# A minibinder against a Bacteroidales ribonucleotide reductase-activating protein

The target is the anaerobic ribonucleoside-triphosphate reductase-activating protein from Bacteroidales, or possibly one domain of it.

Target sequence: MNDNVNILRIIRGTTVDGPGFRTSIYFAGCRHRCPGCHNPQSWDFNAGKTMGIDEILEVIEEEDYDVTLTGGDPLYNPDFVICLADRIHSLGHNIWLYTGFTWEEILNSHALYDAVSHIDVIVDSPFVLSQRDPDLAFRGSSNQRIIDVAQSIKKGGINLWRRE

The starting design is an 86-residue minibinder: SAFEEVINLLEEIKEKVNEKLKREARQFIKFFKDHQKQIEGTGLFEEMVEMFEKILKEGKYDKGLREADKRIRKWQLERFPEEYER

Computed backbone of the complex, before any changes:
């Protein structure tokens, strides 16, 4: 198991990375290289600060917020995501994850699928500049989907997240 | 101060709602305390006083808290676009 990852930043109380107030954890590293990416500095896997699970959990435990995993792409660290997600769930928090992989790509990778199966909601797909829409909540471009993971696994197809 | 009034109004809302909305009210309280310096002087506290007073007067707690959440989201995007823009 990887004990450490590079974290670009942790934002406490964001309202833009999922419903309500969230602790958003920005992982370093991304190979998607989407044209027009808002965070190209996030592509560097060596950027940010090296942090372990316990250090990240200390920040999460200071808050009564749900958690979003984002940044570059957390799924380049799938084993770390599994371990972190289980710890976050044991604290009673909901988890959203932003990824440039598509649901279809995730289903075809044992490592990605295993990691995603520990997450409540993913926002999948790369940012596509020509489909950018600043009026979208929780998405940068209209091609991206907000996917209820448990429902999609249970029903064997994409089931979109619905705000209650 | 407007900050103190926001906290007092949220404490009152917290006492009048179910456990789900009580958790949300606690989250609002924590947010405003943690970001007091960033918010002071921007006008957001004054807007929140008006919104939370309306919630208490009308008793539409779920809807009113959703609207407050949306206003804070707009405020975060307006003030820190590079940090929050998707």
């Amino acid at each position: 198991m990887n004990d450490n990852v590079n974290i670009l930043r942790i934002i406490r109380g964001t309202t833009v990375d999922g419903p309500g107030f969230r602790t958003s954890i920005y992982f370093a590293g991304c190979r998607h290289r989407c044209p027009g990416c808002h965070n190209p500095q996030s592509w560097d896997f060596n950027a940010g600060k090296t942090m372990g699970i316990d250090e990240i959990l200390e920040v999460i435990e200071e808050e009564d917020y749900d958690v979003t995993l984002t940044g570059g792409d957390p799924l380049y660290n799938p084993d770390f995501v599994i371990c972190l997600a289980d710890r976050i769930h044991s604290l009673g928090h909901n988890i959203w994850l932003y990824t440039g992989f598509t649901w279809e790509e995730i289903l075809n990778s044992h490592a990605l699928y295993d990691a995603v199966s520990h997450i409540d909601v993913i926002v999948d797909s790369p940012f596509v500049l020509s489909q950018r829409d600043p009026d979208l909540a929780f998405r940068g471009s209209s091609n991206q989907r907000i996917i209820d993971v448990a429902q999609s696994i249970k029903k064997g197809g994409i089931n979109l997240w619905r705000r209650e | 101060s407007a900050f103190e009034e926001v906290i007092n109004l949220l404490e009152e809302i917290k006492e009048k709602v179910n456990e789900k909305l009580k958790r949300e009210a606690r989250q609002f309280i924590k947010f405003f305390k943690d970001h007091q310096k960033q918010i002071e002087g921007t006008g957001l506290f004054e807007e929140m006083v008006e919104m939370f007073e309306k919630i208490l007067k009308e008793g539409k707690y779920d809807k009113g808290l959703r609207e407050a959440d949306k206003r804070i989201r707009k405020w975060q995007l307006e003030r820190f676009p590079e940090e929050y823009e998707r």

The site centres on a stretch of strand and loop from target Arg9 to Phe21. Around it lie an acidic loop, Glu63 to Asp66, and the target's C-terminal residues, Arg163 and Glu164. The binder faces this surface with helix 2, helix 4 and its own C-terminal loop.

All structures and binding effects here are computed, not measured, and may be mistaken. Each mutant is made from the running best, initially the starting design, and compared with it.

## The C-terminal loop and helix 4

In the Glu83→Asp mutant, predicted recognition of the target is better. Glu83, in the binder's C-terminal loop, forms a salt bridge with target Arg9. Aspartate trades this for a backbone hydrogen bond to Arg9 and rests against target Ile11, while binder Gln76 and Tyr84 gain interactions with target Thr14. The shorter side chain may let the loop settle more closely along the strand. This mutant becomes the running best.

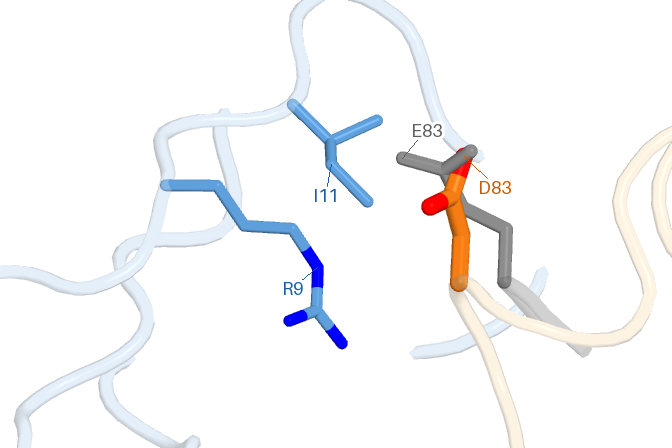
Glu83→Asp beside target Arg9 and Ile11, with the old side chain in gray, the new one in orange and target residues in blue. Only one of the repeated predictions is pictured each time, with dashes for its possible hydrogen bonds; a bond that most other predictions lack is treated as absent in the text.

Leu77→Tyr with Tyr84→Lys appears highly detrimental to predicted binding, and neither is kept. Binder Leu77, on helix 4, touches target Val16, while Tyr84 in the loop covers target Ile11, Thr14 and Val16 and hydrogen-bonds to Thr14. The mutant cannot be placed reliably on the target. Lysine may be a poor substitute for a ring on this largely nonpolar patch, or tyrosine may crowd position 77, but the two effects cannot be separated.

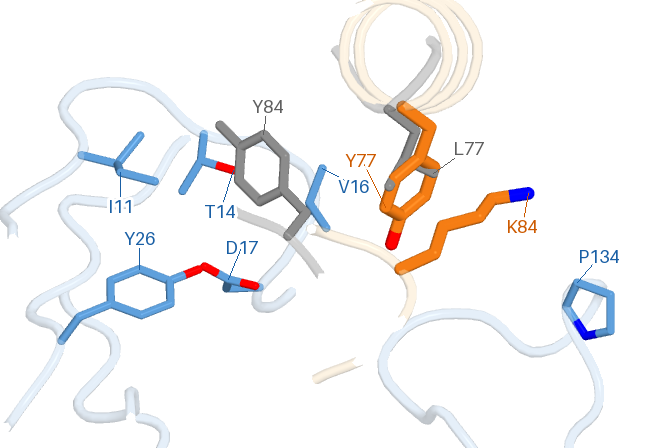
Leu77→Tyr and Tyr84→Lys laid onto the earlier design's pose, with target Ile11, Thr14, Val16, Asp17, Tyr26 and Pro134.

Against the target, the Arg73→Ile mutant is predicted to perform far worse than the running best. Arg73, on binder helix 4, lies across target Thr15, Val16 and Phe138 and makes a backbone hydrogen bond to Thr15. With isoleucine, no dependable bound arrangement emerges. A short, branched side chain probably cannot span the same surface, so arginine stays despite the nearby positive charge of target Arg163.

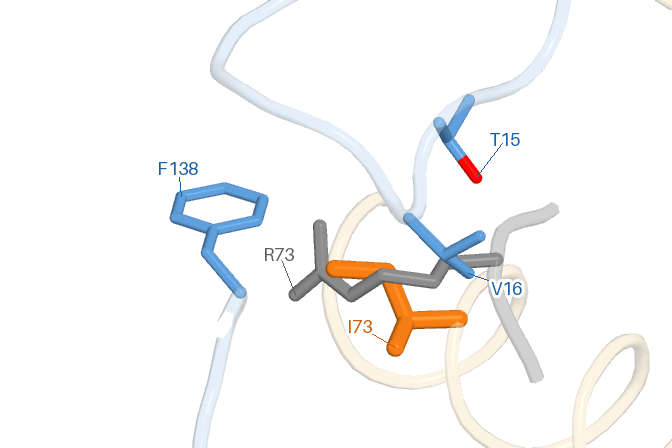
Arg73→Ile with target Thr15, Val16 and Phe138.

Ile72→Val in the binder, when compared with the running best, produces looser predicted binding. On helix 4, isoleucine reaches both Thr15 and Phe21 of the target, whereas valine reaches only Phe21. Target Thr14 also loses its contact with binder Gln76 and its hydrogen bond with binder Tyr84. The fit seems close enough for a single carbon to matter, and Ile72 is retained.

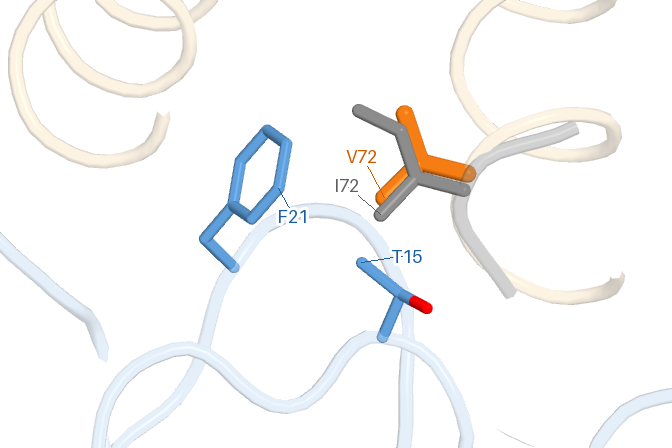
Ile72→Val with target Thr15 and Phe21.

## Helix 2 and the loop's acidic residues

In the Phe31→Leu mutant, modelled recognition of the target is much poorer. The ring of Phe31, on binder helix 2, sits against target Gly13 and Phe21, but the leucine mutant has no trustworthy placement. Since leucine is also hydrophobic, the size or flatness of the ring probably matters. Phenylalanine stays.

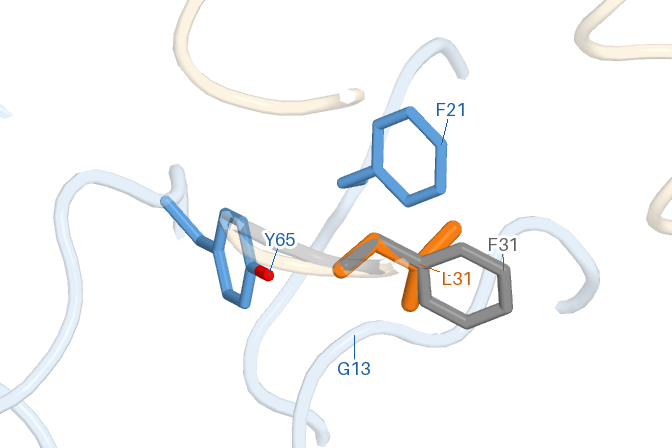
Phe31→Leu laid onto the earlier design's pose, with target Gly13, Phe21 and Tyr65.

Gln27→Ile with Glu85→Leu appears very damaging to computed binding, and the pair is dropped. On binder helix 2, Ile27 preserves glutamine's contacts with target Phe21 and Tyr65 but loses its hydrogen bond to the backbone of target Asp64. In the binder's loop, Leu85 touches target His38 just as glutamate does. The missing hydrogen bond is a plausible cause, although removing the loop charge could also contribute.

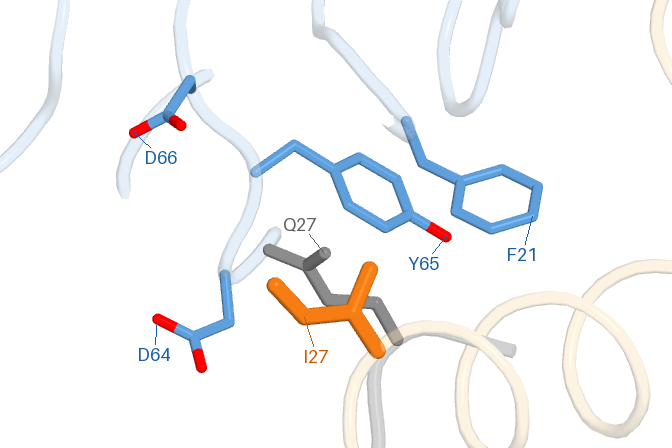
Gln27→Ile with target Phe21, Asp64, Tyr65 and Asp66.

Against the target, the Phe31→Asp mutant is expected to fare far worse than the running best, and it is set aside. A small, charged group replaces the ring that meets target Gly13 and Phe21, and the bound position becomes uncertain. Burying a carboxylate against an aromatic surface is usually costly, which may compound the loss of the ring.

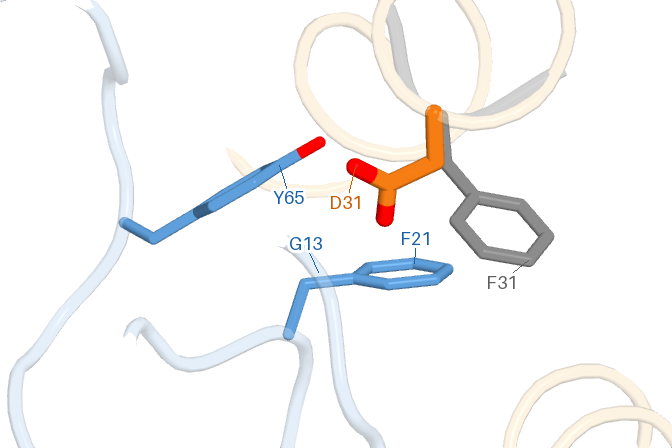
Phe31→Asp superimposed on the earlier design's pose, near target Gly13, Phe21 and Tyr65.

Asp83→Asn in the binder produces predicted binding about equivalent to that of the running best. Asparagine keeps the backbone hydrogen bond to target Arg9 and the contact with target Ile11. Both short residues do better than glutamate, which suggests that length matters more than charge at this loop position. Asp83 is carried forward.

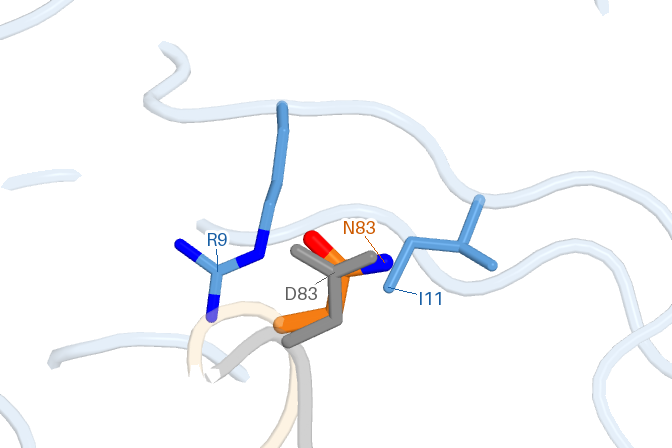
Asp83→Asn with target Arg9 and Ile11.

## The faces of helices 2 and 4

In the mutant combining Lys30→Arg and Arg66→Asn, predicted recognition is poorer, and neither mutation is kept. On binder helix 2, Arg30 retains lysine's salt bridge with target Glu63, touches target Tyr65 and hydrogen-bonds to the backbone of target Glu62, but it also approaches the positive target Arg12. On helix 4, Arg66 lies against target Arg163 and bonds to the backbone of target Glu164, whereas Asn66 only hydrogen-bonds to Arg163. Binder Tyr84 also loses its bond to target Thr14. Repulsion or the lost bonds may outweigh the gains, and either mutation could be responsible.

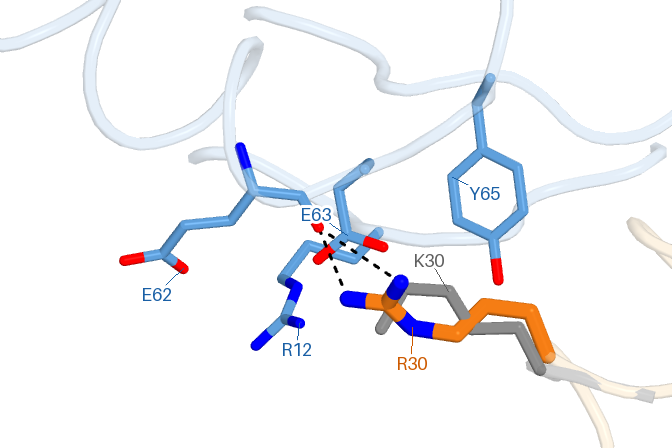
Lys30→Arg with target Arg12, Glu62, Glu63 and Tyr65.

Leu77→Ile appears inconsequential for modelled binding. Either side chain reaches from helix 4 to target Val16, so this contact seems to accept a similarly sized aliphatic residue regardless of its branching. The running best keeps leucine.

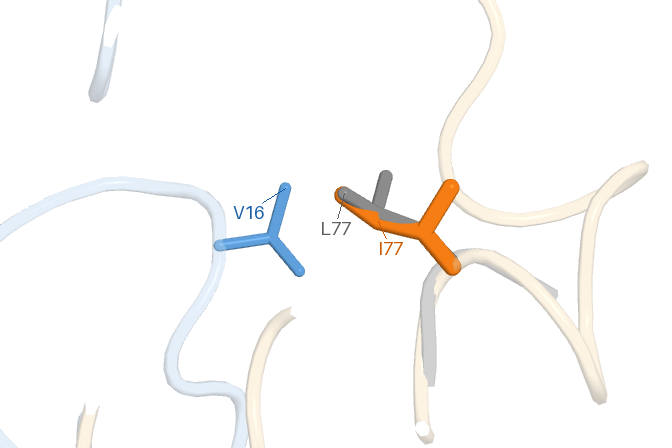
Leu77→Ile with target Val16.

Against the target, the Phe31→Ser mutant performs far worse than the running best in the prediction, and it is discarded. Serine offers little to replace the ring's contact with target Gly13 and Phe21, and the complex cannot be modelled with confidence. Aliphatic, acidic and small polar replacements all fare badly, pointing to a need for a large aromatic surface here.

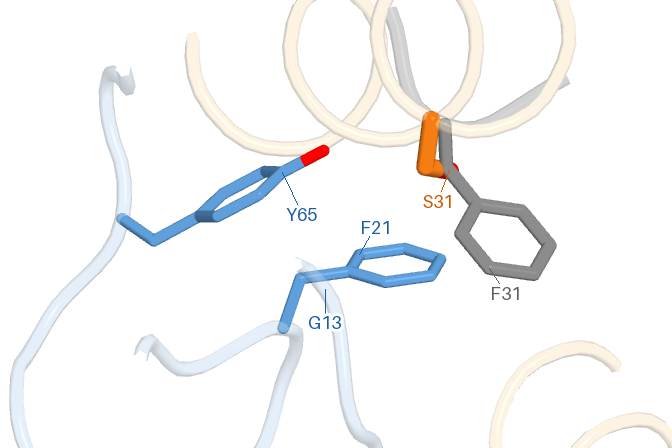
Phe31→Ser laid onto the earlier design's pose, beside target Gly13, Phe21 and Tyr65.

Lys20→Tyr in the binder produces much looser predicted binding than the running best. Lys20, on helix 2, forms a salt bridge with target Glu164, while tyrosine makes no lasting contact with the target. Loss of that charge pair is the likeliest explanation, though it may not account for the whole effect. Lysine stays.

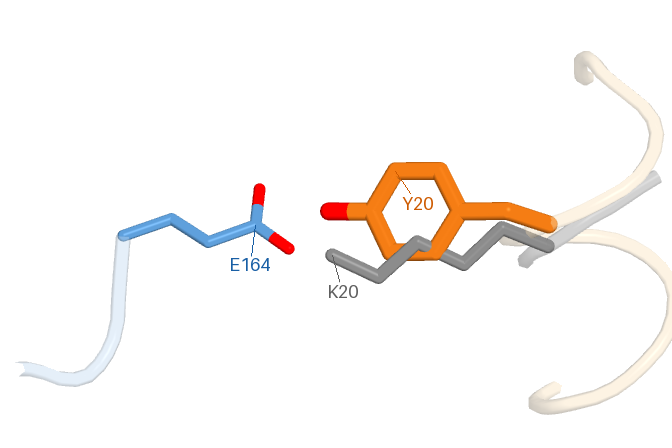
Lys20→Tyr with target Glu164.

In the mutant carrying Phe28→Met and Gln76→Met, computed recognition is much poorer, and both mutations are dropped. Phe28, on binder helix 2, meets target Phe21. Gln76, on helix 4, touches target Thr14 and hydrogen-bonds to the backbone of target Gly13 and Thr15, as well as to the Thr15 side chain. The mutant finds no reliable position on the target. Methionine supplies neither an aromatic ring nor an amide, so either loss could explain the result.

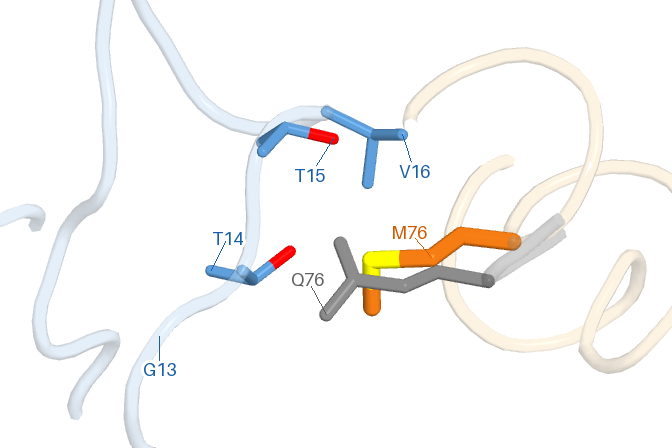
Gln76→Met with target Gly13, Thr14, Thr15 and Val16.

Asp69→Glu appears highly beneficial to predicted binding. Asp69, on binder helix 4, forms a salt bridge with target Arg163 and a hydrogen bond to the backbone of target Gly20. Glutamate keeps both and also nestles against target Thr15 and Gly20. Its extra methylene probably fills space and lets the carboxylate reach its partners more comfortably. Although binder Gln76 loses contact with target Thr14, and binder Arg86 with target Tyr98, this mutant becomes the running best.

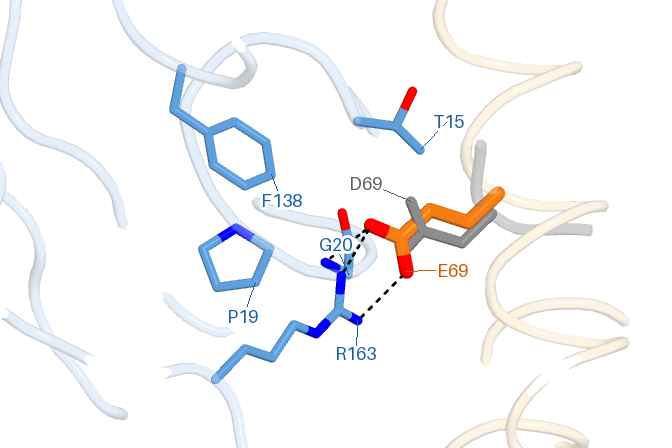
Asp69→Glu with target Thr15, Pro19, Gly20, Phe138 and Arg163.

Against the target, the Gln36→Arg mutant is predicted to perform on par with the running best. Neither residue at this helix 2 position engages the target consistently, which probably explains the tolerance. Binder Arg86 regains its contact with target Tyr98 without evident benefit, and Gln36 is retained.

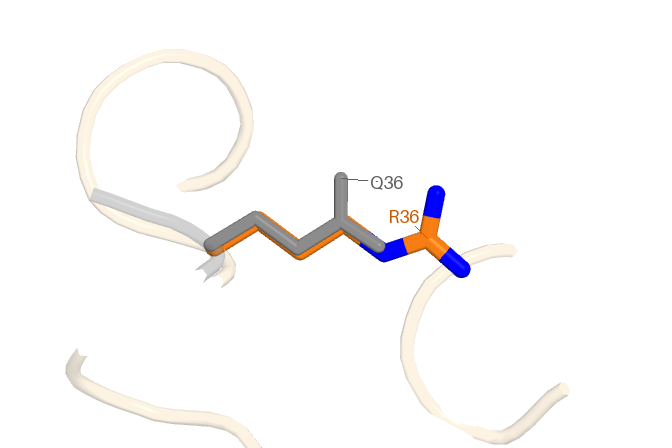
Gln36→Arg, with no target residue close enough to be drawn.

Gln27→His with His35→Tyr, when compared with the running best, produces tighter predicted binding. Both lie on binder helix 2. His27 keeps glutamine's contact with target Tyr65 and its bond to the backbone of target Asp64. It adds a hydrogen bond to the Asp64 side chain and close contact with target Phe21 and Asp64. Tyr35, like histidine, bonds to the backbone of target Arg12.

Elsewhere, binder Arg23 gains a bond to the target Asp64 backbone, and binder Arg86 touches target Tyr98. Binder Lys30 sits less closely against target Glu63, and binder Phe31 loses its contact with target Gly13 and its backbone bond to target Tyr65. The new contacts suggest a role for His27, but neither mutation is tested alone. Both enter the running best.

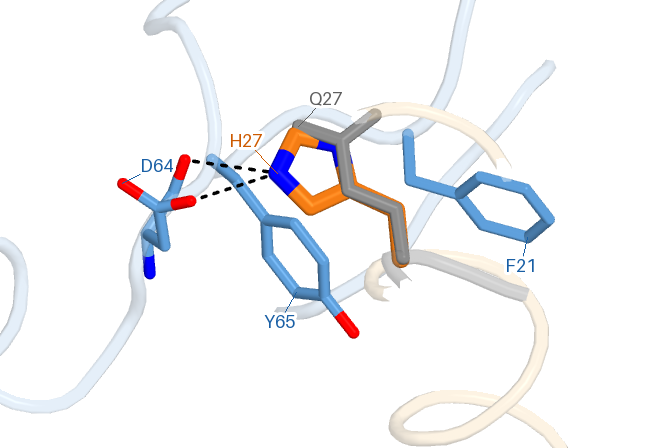
Gln27→His with target Phe21, Asp64 and Tyr65.

## Near target His38 and Arg163

In the Glu85→Asp mutant, predicted recognition of the target is intact. Glutamate in the binder's loop touches target His38, whereas aspartate touches the neighbouring Asn39. These contacts seem roughly interchangeable, and Glu85 stays.

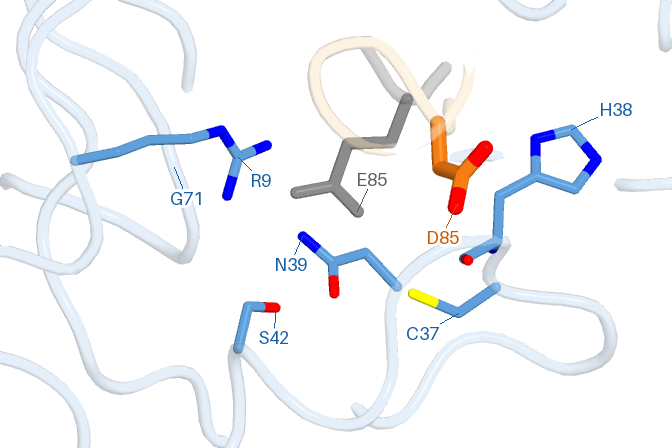
Glu85→Asp with target Arg9, Cys37, His38, Asn39, Ser42 and Gly71.

Arg66→Glu appears to make little difference to computed binding. Glutamate on helix 4 still lies against target Arg163 and removes the pairing of like charges, but it forms no salt bridge and loses the bond to the backbone of target Glu164. These changes may cancel, or the position may contribute little. This tolerance hints that Lys30→Arg is the costlier partner of Arg66→Asn, although asparagine is never tested alone. Arg66 is retained.

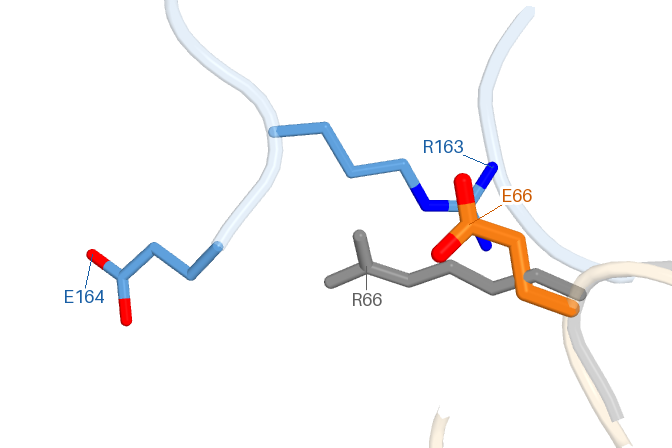
Arg66→Glu with target Arg163 and Glu164.

## The whole interface

The best design overall carries Gln27→His, His35→Tyr, Asp69→Glu and Glu83→Asp. It is predicted to bind far better than the starting design, and its interface is modelled with confidence.

Final sequence: SAFEEVINLLEEIKEKVNEKLKREARHFIKFFKDYQKQIEGTGLFEEMVEMFEKILKEGKYDKGLREAEKRIRKWQLERFPEDYER

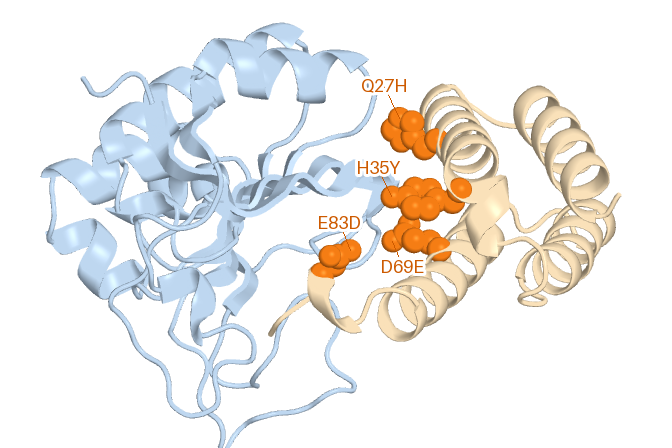
The whole final complex, with the target in pale blue, the binder in pale orange and the side chains that differ from the start as orange spheres.

The predictions favor a binder that surrounds target Phe21 with well-fitted nonpolar side chains, especially phenylalanine at 31 and isoleucine at 72. They also favor a long arginine at 73 across target Thr15, Val16 and Phe138, glutamate at 69 to reach target Gly20 and Arg163, lysine at 20 opposite target Glu164, and a short aspartate or asparagine at 83.

Paired mutations give less direct support for a hydrogen-bonding residue such as histidine at binder position 27, aromatic rings at 28, 35 and 84, and glutamine at 76 against the target backbone. Positions 36, 66, 77 and 85 tolerate the single substitutions tried. The predictions argue against removing the ring at 31, shortening the side chains at 69, 72 or 73, or giving up the charge at 20, and more tentatively against putting nonpolar residues where a side chain hydrogen-bonds to the target's backbone.